Mutations in an antibody Fv against ribosomal protein uL14

The target is large ribosomal subunit protein uL14 from Petrotoga mobilis: MVQLESKIRVADNSGAKVLRVIKVLGGFHKSKGTVGDTVVCSVREAIPHTDLKKGQVVQAVIVRTKKEIRRKDGTYIRFDDNAAVLIDKNKLPLGTRVFGPVAREVREKGYAKIASLAKEVW

The starting Fv, with residues numbered sequentially along each chain: VH: QVQLQESGPGLVAPSQSLSITCTVSGFSSKFDPNNWVRQPPGKGLEWLGMISFRGLTGYNSALKSRLSISKDNSKSQVFLKMNSLHTDDTARYYCARDNLTYIAYWGQGTTLTVSS VL: DIVLTQSPASLSASVGETVTITCRASGNLDYYLAWYQQKQGKSPQLLVYYTDLLYDGVPSRFSGSGSGTQYSLKINSLQPEDFGSYYCQHYENSIWTFGGGTKLEIK

Here is the predicted structure of the unmutated complex.
Amino acid sequence: MVQLESKIRVADNSGAKVLRVIKVLGGFHKSKGTVGDTVVCSVREAIPHTDLKKGQVVQAVIVRTKKEIRRKDGTYIRFDDNAAVLIDKNKLPLGTRVFGPVAREVREKGYAKIASLAKEVW
Amino acid sequence: QVQLQESGPGLVAPSQSLSITCTVSGFSSKFDPNNWVRQPPGKGLEWLGMISFRGLTGYNSALKSRLSISKDNSKSQVFLKMNSLHTDDTARYYCARDNLTYIAYWGQGTTLTVSS
Amino acid sequence: DIVLTQSPASLSASVGETVTITCRASGNLDYYLAWYQQKQGKSPQLLVYYTDLLYDGVPSRFSGSGSGTQYSLKINSLQPEDFGSYYCQHYENSIWTFGGGTKLEIK
């Protein structure tokens, strides 16, 4: 589970490395986000000489969480990290590659392109 | 600091075509899309269309048949073309760049007058 | 297409007063709403995005709120530089929509 002020790892090749969550979208006063949720973030770390800069505000989709995710069939899943993929205003990934597994909830919540770029969907 | 400069013809006759160029200078993320917005004298803002870095376009549905937006990334330029001009197209035309969130950077705008 | 209706269309207020401008949408915006200020003869400037996030350098006397189809911009303790026009704006699927605007005048 990811909440306000959380730092989250970037799982793409957009040029950002670490984000800080400043808003969780999709609900009144929503303070916590999970896989498939959209967050507004500031860039905390970026790869030098890229198009993204520290302090820049971006949108991202949470693709992995350490906190377990309860699924409708009663099973639970969790990942080794909290990670997100940067998106544009059309909800398409900014990068061309997604690193590591992506929760299936990402596809289910309308981010099919992000899921298609991942090697594994859990 | 990002700067946007519009240049256009100023005065055009009805039924002719408009071509406006926006030149982007200063720091600019290649991910930020470019937008065109117009404002008739004394009236509100009207979004015309956008083009993303990847060339994805979106247009105001009421104007789509008359609009074309293109770009030349090597010259840091974005182009607005509008056909079949009417006197109602008289307005100040802005180019504007969003910062991946909302429109944050605006040019000064260039005035187009459509008159015989 | 989403339609944004701002109210009031014009508003007179004195320096020091608190005012609220509203933006009503024809459908759910899911917090994708921004507010812009435009002073006479100037380009618009972003004030608030994602409903309630202040753009860099915007004074804290500005605040946004809302959800669903109802959104508001509140300006506490009006200053002389706050008079001008205000626009709400929504983004969805490569389409941007502006409200009709609210003109804020000195009383």
């Amino acid at each position: 589970m990811v909440q306000l002020e959380s730092k989250i790892r970037v799982a793409d090749n957009s040029g950002a490395k670490v984000l800080r969550v400043i808003k969780v979208l999709g609900g009144f006063h929503k303070s916590k986000g999970t896989v498939g949720d959209t967050v507004v973030c500031s860039v905390r770390e970026a790869i030098p000489h890229t198009d993204l800069k520290k302090g820049q505000v971006v949108q991202a989709v949470i693709v992995r969480t350490k906190k377990e995710i309860r699924r409708k069939d009663g099973t639970y899943i969790r990942f080794d990290d909290n990670a997100a993929v940067l998106i544009d205003k059309n909800k398409l990934p900014l990068g061309t590659r997604v690193f590591g597994p992506v929760a299936r909830e990402v596809r289910e919540k309308g981010y099919a392109k992000i899921a298609s770029l991942a090697k594994e969907v859990w | 600091q990002v700067q946007l400069q519009e240049s256009g013809p100023g005065l055009v006759a009805p039924s002719q075509s408009l071509s406006i160029t926006c030149t982007v200078s200063g720091f600019s993320s290649k991910f930020d899309p470019n937008n065109w917005v117009r404002q008739p004298p004394g009236k509100g803002l009207e979004w015309l269309g956008m083009i993303s870095f990847r060339g994805l376009t979106g247009y105001n549905s009421a104007l789509k048949s008359r609009l074309s937006i293109s770009k030349d990334n090597s010259k840091s330029q974005v182009f607005l073309k509008m056909n079949s001009l009417h006197t109602d197209d008289t307005a100040r035309y802005y180019c504007a760049r969003d910062n991946l969130t909302y429109i944050a950077y605006w040019g000064q705008g260039t005035t187009l007058t459509v008159s015989s | 297409d989403i339609v944004l209706t701002q109210s009031p269309a014009s508003l007179s207020a004195s320096v020091g007063e608190t005012v609220t401008i509203t933006c009503r949408a024809s459908g759910n915006l899911d917090y994708y709403l921004a507010w812009y200020q435009q002073k006479q003869g100037k380009s618009p400037q972003l004030l608030v995005y994602y409903t309630d996030l202040l753009y860099d350098g915007v004074p804290s006397r500005f605040s946004g709120s809302g959800s669903g189809t109802q959104y508001s911009l509140k300006i506490n303790s009006l200053q002389p530089e706050d008079f001008g026009s205000y626009y709400c704006q929504h983004y969805e699927n490569s389409i941007w929509t502006f409200g009709g605007g609210t003109k804020l005048e000195i009383k």

All structures and changes in binding described here are computed, not measured.

Variant 1. With heavy-chain T101I and light-chain Y91V applied, binding to the target is presumably much reduced. In the starting design, T101 in CDR-H3 rests against target V57, while Y91 in CDR-L3 lies against target K89 and hydrogen-bonds to N90. Isoleucine adds bulk, and valine offers neither tyrosine's ring nor its hydroxyl. The variant has no reliable modelled pose, and either mutation could be responsible. Neither is kept.

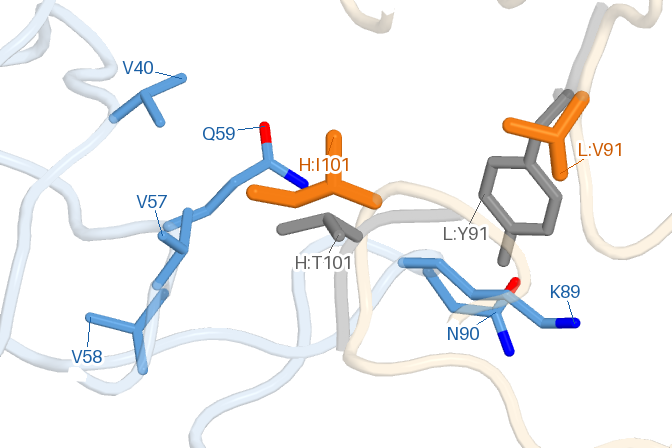
Heavy-chain T101I and light-chain Y91V near target V57, K89 and N90, with old side chains gray, new ones orange and target residues blue. Only one of the repeated predictions is pictured each time, with dashes for its possible hydrogen bonds; the description keeps to bonds found in a majority of the models.

Variant 2. Against the starting design, heavy-chain F31L with light-chain L53F is predicted to make the Fv a far poorer binder. F31 in CDR-H1 normally sits against target D51, L52 and L94, and L53 in CDR-L2 touches target I22. Both positions stay hydrophobic, yet no convincing complex emerges, suggesting that shape matters at one or both. The pair is dropped.

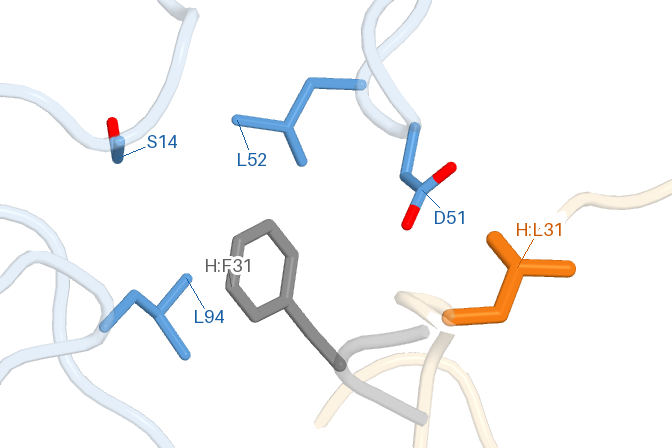
Heavy-chain F31L beside target D51, L52 and L94.

Variant 3. Heavy-chain L56H with T101E is likely a major setback. L56 in CDR-H2 only grazes target N90, whereas T101 meets the nonpolar target V57. A charged glutamate may be ill suited to that surface, but the Fv cannot be placed with confidence and the histidine's part is unknown. The starting design stands.

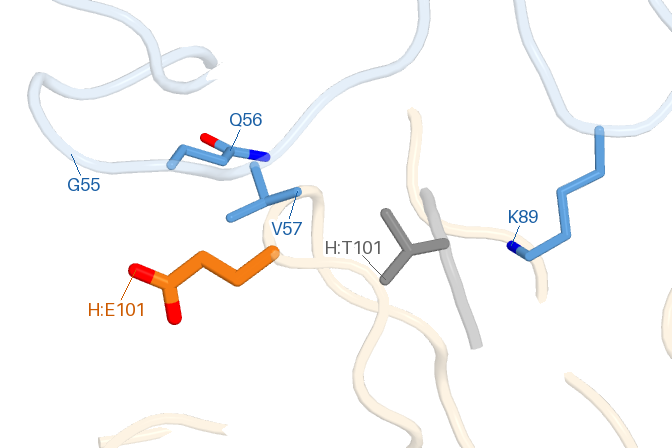
Heavy-chain T101E near target Q56, V57 and K89, with the variant overlaid on the earlier design's pose.

Variant 4. Our model suggests that heavy-chain F27R has little effect on recognition of the target. The CDR-H1 phenylalanine lies against target K53, and arginine instead brings a second positive charge close to that lysine. The expected repulsion carries no evident cost, perhaps because both flexible side chains can turn toward solvent. F27 stays.

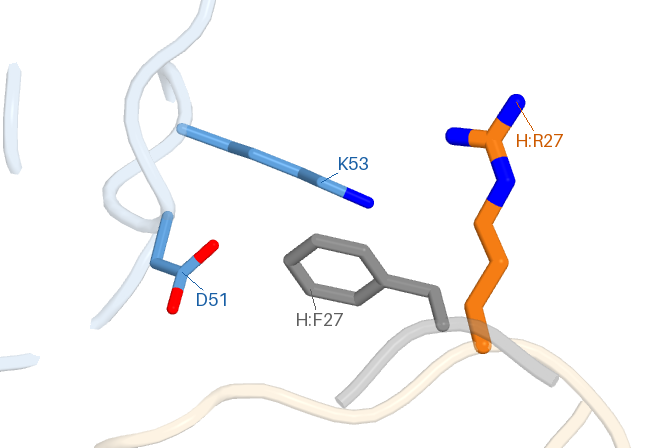
Heavy-chain F27R beside target D51 and K53.

Variant 5. With heavy-chain S29R and light-chain L53F in place, binding is presumably far weaker. S29 in CDR-H1 just brushes target D51, so an arginine could in principle pair with that acid, but no dependable pose is found. L53F has now appeared in two such variants, hinting that a ring fits poorly against target I22, although it has not been tested alone. Both mutations are discarded.

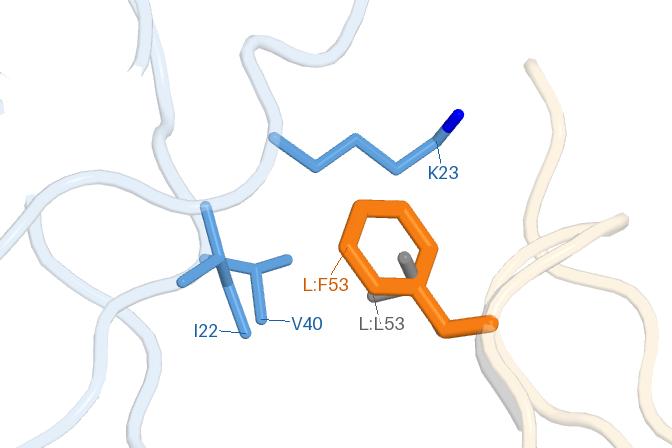
Light-chain L53F near target I22, K23 and V40, with the variant superimposed on the earlier design's pose.

Variant 6. Heavy-chain K30Y with L100W is predicted to leave the Fv a much poorer binder than the starting design. K30 in CDR-H1 forms a salt bridge with target D51, and L100 in CDR-H3 contacts target L94. Tyrosine gives up the charge, and tryptophan needs considerably more room. Either could explain why the complex is no longer modelled reliably, and neither is retained.

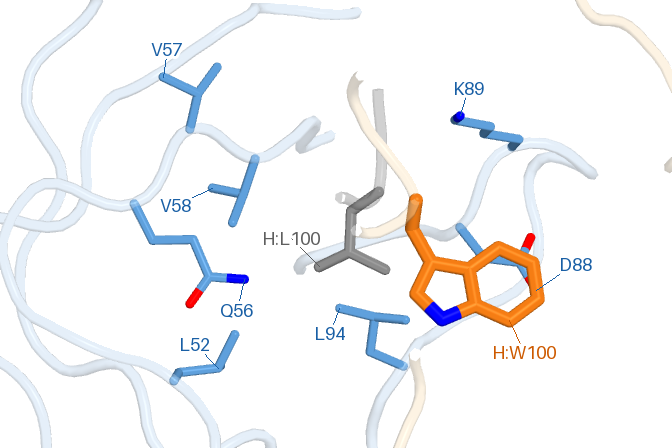
Heavy-chain L100W among target L52, V58, K89 and L94.

Variant 7. Heavy-chain G55D with G58S is likely an improvement. Neither CDR-H2 position makes lasting contact with the target, before or after mutation. The new interaction appears in CDR-H1, where S29 hydrogen-bonds to the backbone of target D51. Replacing two glycines may stiffen CDR-H2 and help settle the neighboring loop, though their separate effects are unknown. This becomes the best design so far.

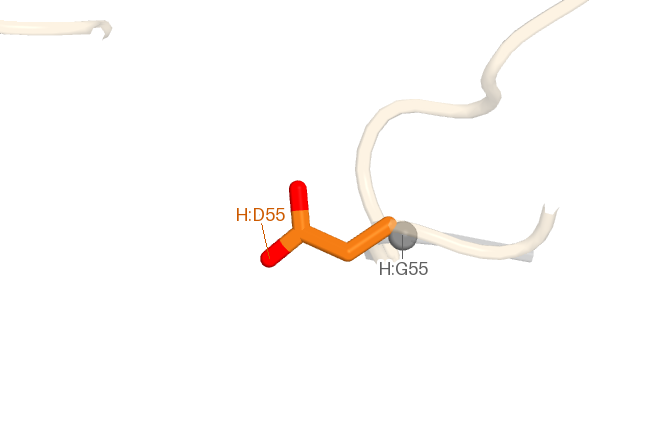
Heavy-chain G55D, with no target residue near enough to show.

Variant 8. Our model suggests that heavy-chain F31D with light-chain D52L severely hinders recognition relative to the best design so far. The first puts an acid where a ring met target L52, L94 and the already acidic D51. The second removes the CDR-L2 salt bridge to target K23. Both are plausible liabilities, but the variant yields no trustworthy pose to help separate them, and it is set aside.

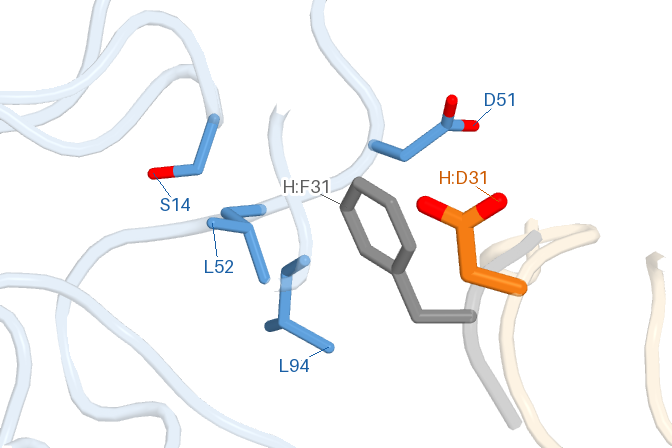
Heavy-chain F31D near target D51, L52 and L94, with the variant overlaid on the earlier design's pose.

Variant 9. With heavy-chain K30R applied, binding is presumably maintained. Like lysine, arginine lies against target D51 and forms a salt bridge with it. Either long, basic side chain appears to serve, and K30 is left in place.

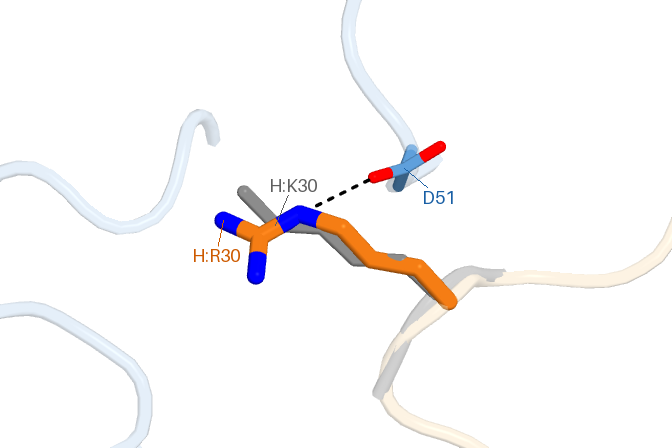
Heavy-chain K30R next to target D51.

Variant 10. Against the best design so far, heavy-chain T101V is predicted to give a poorer binder. Threonine here touches target V57 and hydrogen-bonds through its backbone to target K89. Valine preserves both interactions and also reaches V58, so the contacts do not explain the decline. Since the two residues are similar in shape, the hydroxyl may matter, and the earlier isoleucine and glutamate lack it too. T101 stays.

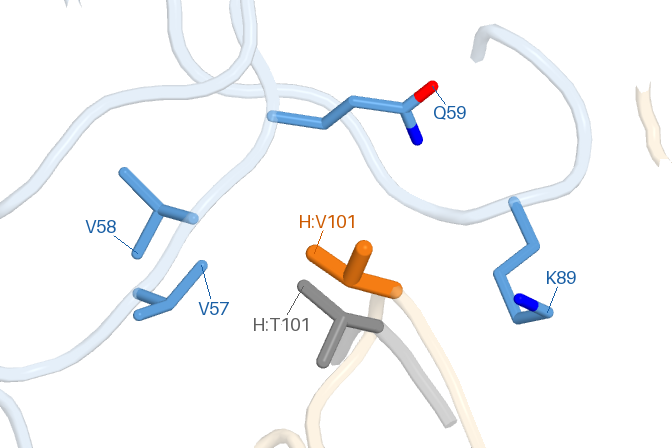
Heavy-chain T101V beside target V57, V58 and K89.

Variant 11. Heavy-chain P33S is likely a large improvement. Neither proline nor serine at this CDR-H1 position holds a steady contact with the target. However, heavy-chain F53 and L100 now both rest against target D88, and heavy-chain N99 gains a backbone hydrogen bond to target K89. Releasing proline's backbone constraint may let the adjacent loops fit this part of the target more closely. P33S joins G55D and G58S in the best design so far.

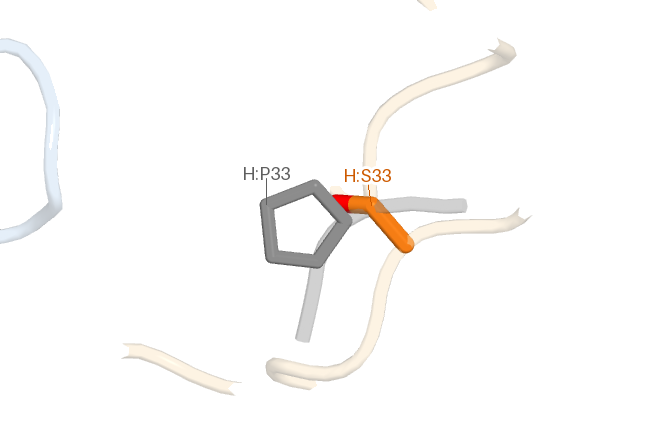
Heavy-chain P33S, with no target residue within drawing range.

Variant 12. Our model suggests that light-chain Y32L with Y49M enhances recognition. Y32 in CDR-L1 contacts target L25 and hydrogen-bonds to Q59, while leucine only skims both. In the framework, Y49 is by now scarcely in touch with target I22 and V57, whereas the flexible methionine settles against V57. Elsewhere, light-chain D30 gains contact with target L25 and a hydrogen bond to the G26 backbone, and heavy-chain R54 reaches target L92. Light-chain Y31 loses contact with target G26, and the recent heavy-chain N99 and L100 interactions with target K89 and D88 disappear. The benefit may come from this overall repacking, and both mutations are carried forward.

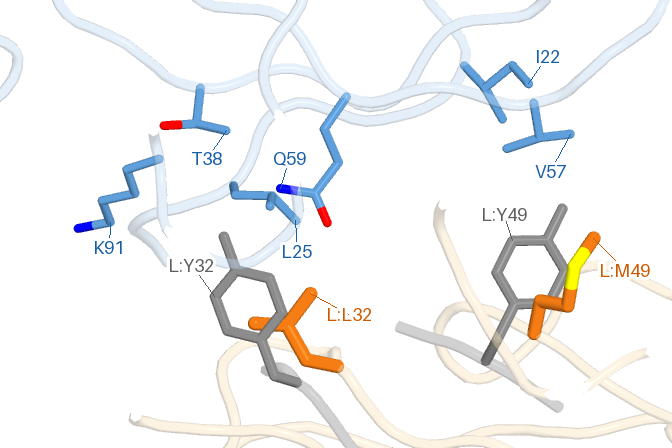
Light-chain Y32L and Y49M near target I22, L25, V57 and Q59.

Variant 13. With heavy-chain L100F and light-chain L32F applied, binding is presumably reduced from the best design so far. F100 extends leucine's contact with target L94 to L52 and V58, F32 lies against target Q59, and light-chain Y31 picks up target L25. But heavy-chain S29 loses its hydrogen bond to the target D51 backbone, and heavy-chain T101 leaves target V57. The larger rings may gain their contacts by displacing others. Neither is kept.

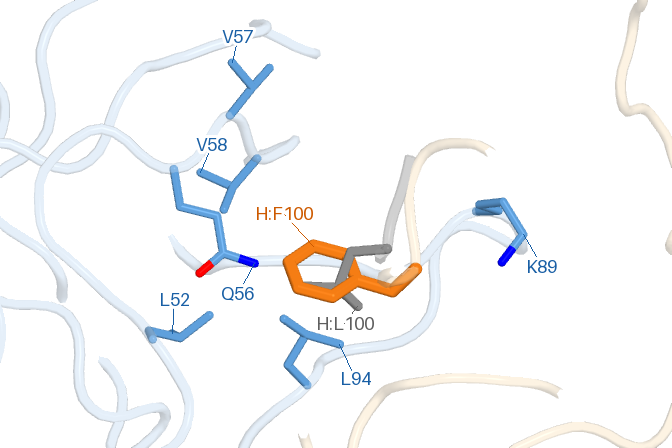
Heavy-chain L100F among target L52, V58 and L94.

Variant 14. Against the best design so far, heavy-chain L100F with light-chain Y91A is predicted to leave the Fv a poorer binder. F100 touches target L52 and Q56 as well as L94. Alanine gives up tyrosine's packing and hydrogen bond with target N90 and hardly reaches K89, and the salt bridge from heavy-chain D98 to target K89 also goes. New backbone hydrogen bonds, from heavy-chain T101 to target K89 and light-chain S94 to target N90, apparently do not compensate, nor does light-chain Y31 meeting target L25. Both mutations are dropped.

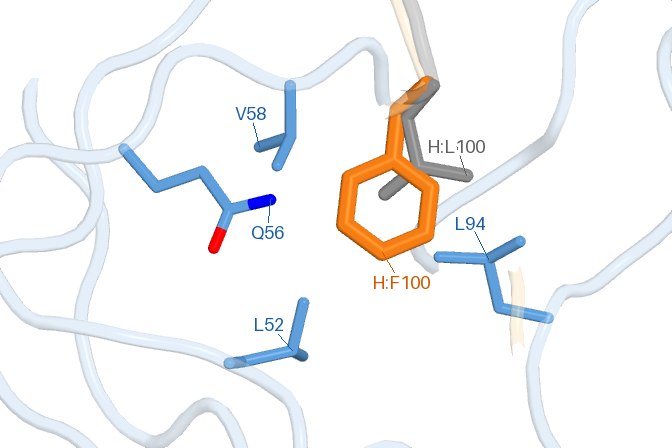
Heavy-chain L100F near target L52, Q56, V58 and L94.

The best design overall is variant 12, predicted to bind far better than the start and with a confidently modelled interface. It carries heavy-chain P33S, G55D and G58S and light-chain Y32L and Y49M: VH: QVQLQESGPGLVAPSQSLSITCTVSGFSSKFDSNNWVRQPPGKGLEWLGMISFRDLTSYNSALKSRLSISKDNSKSQVFLKMNSLHTDDTARYYCARDNLTYIAYWGQGTTLTVSS VL: DIVLTQSPASLSASVGETVTITCRASGNLDYLLAWYQQKQGKSPQLLVMYTDLLYDGVPSRFSGSGSGTQYSLKINSLQPEDFGSYYCQHYENSIWTFGGGTKLEIK

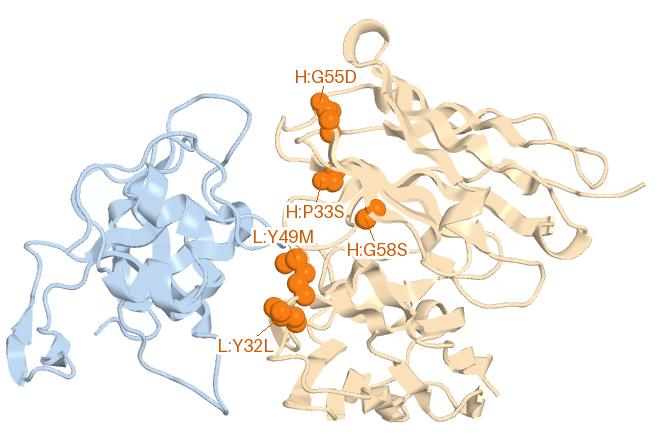
The final complex, with the target pale blue, the Fv pale orange and side chains that differ from the start as orange spheres.

For this target, the predictions favor hydrophobic packing supported by matched charges. In the heavy chain, that means aromatic F31 against target L52 and L94, moderately sized L100 against L94, and threonine at 101 against V57. In the light chain, M49 and Y50 cover target V57, Y50 also hydrogen-bonds to Q59, L53 meets I22, and Y91 and W96 lie against K89, with Y91 bonding to N90. Salt bridges join heavy-chain R54 to target D88, heavy-chain D98 to target K89, and light-chain D52 to target K23. Lysine or arginine suits heavy-chain position 30 beside target D51.

The predictions also favor tuning residues outside direct contact, most clearly serine in place of proline at heavy-chain 33. They argue against valine at heavy-chain 101 and, on evidence from paired mutations only, against aromatics at heavy-chain 100 or light-chain 53, acids at heavy-chain 31 or 101, and shrinking heavy-chain F31 or light-chain Y91. A side chain that touches more of the target does not necessarily improve predicted binding.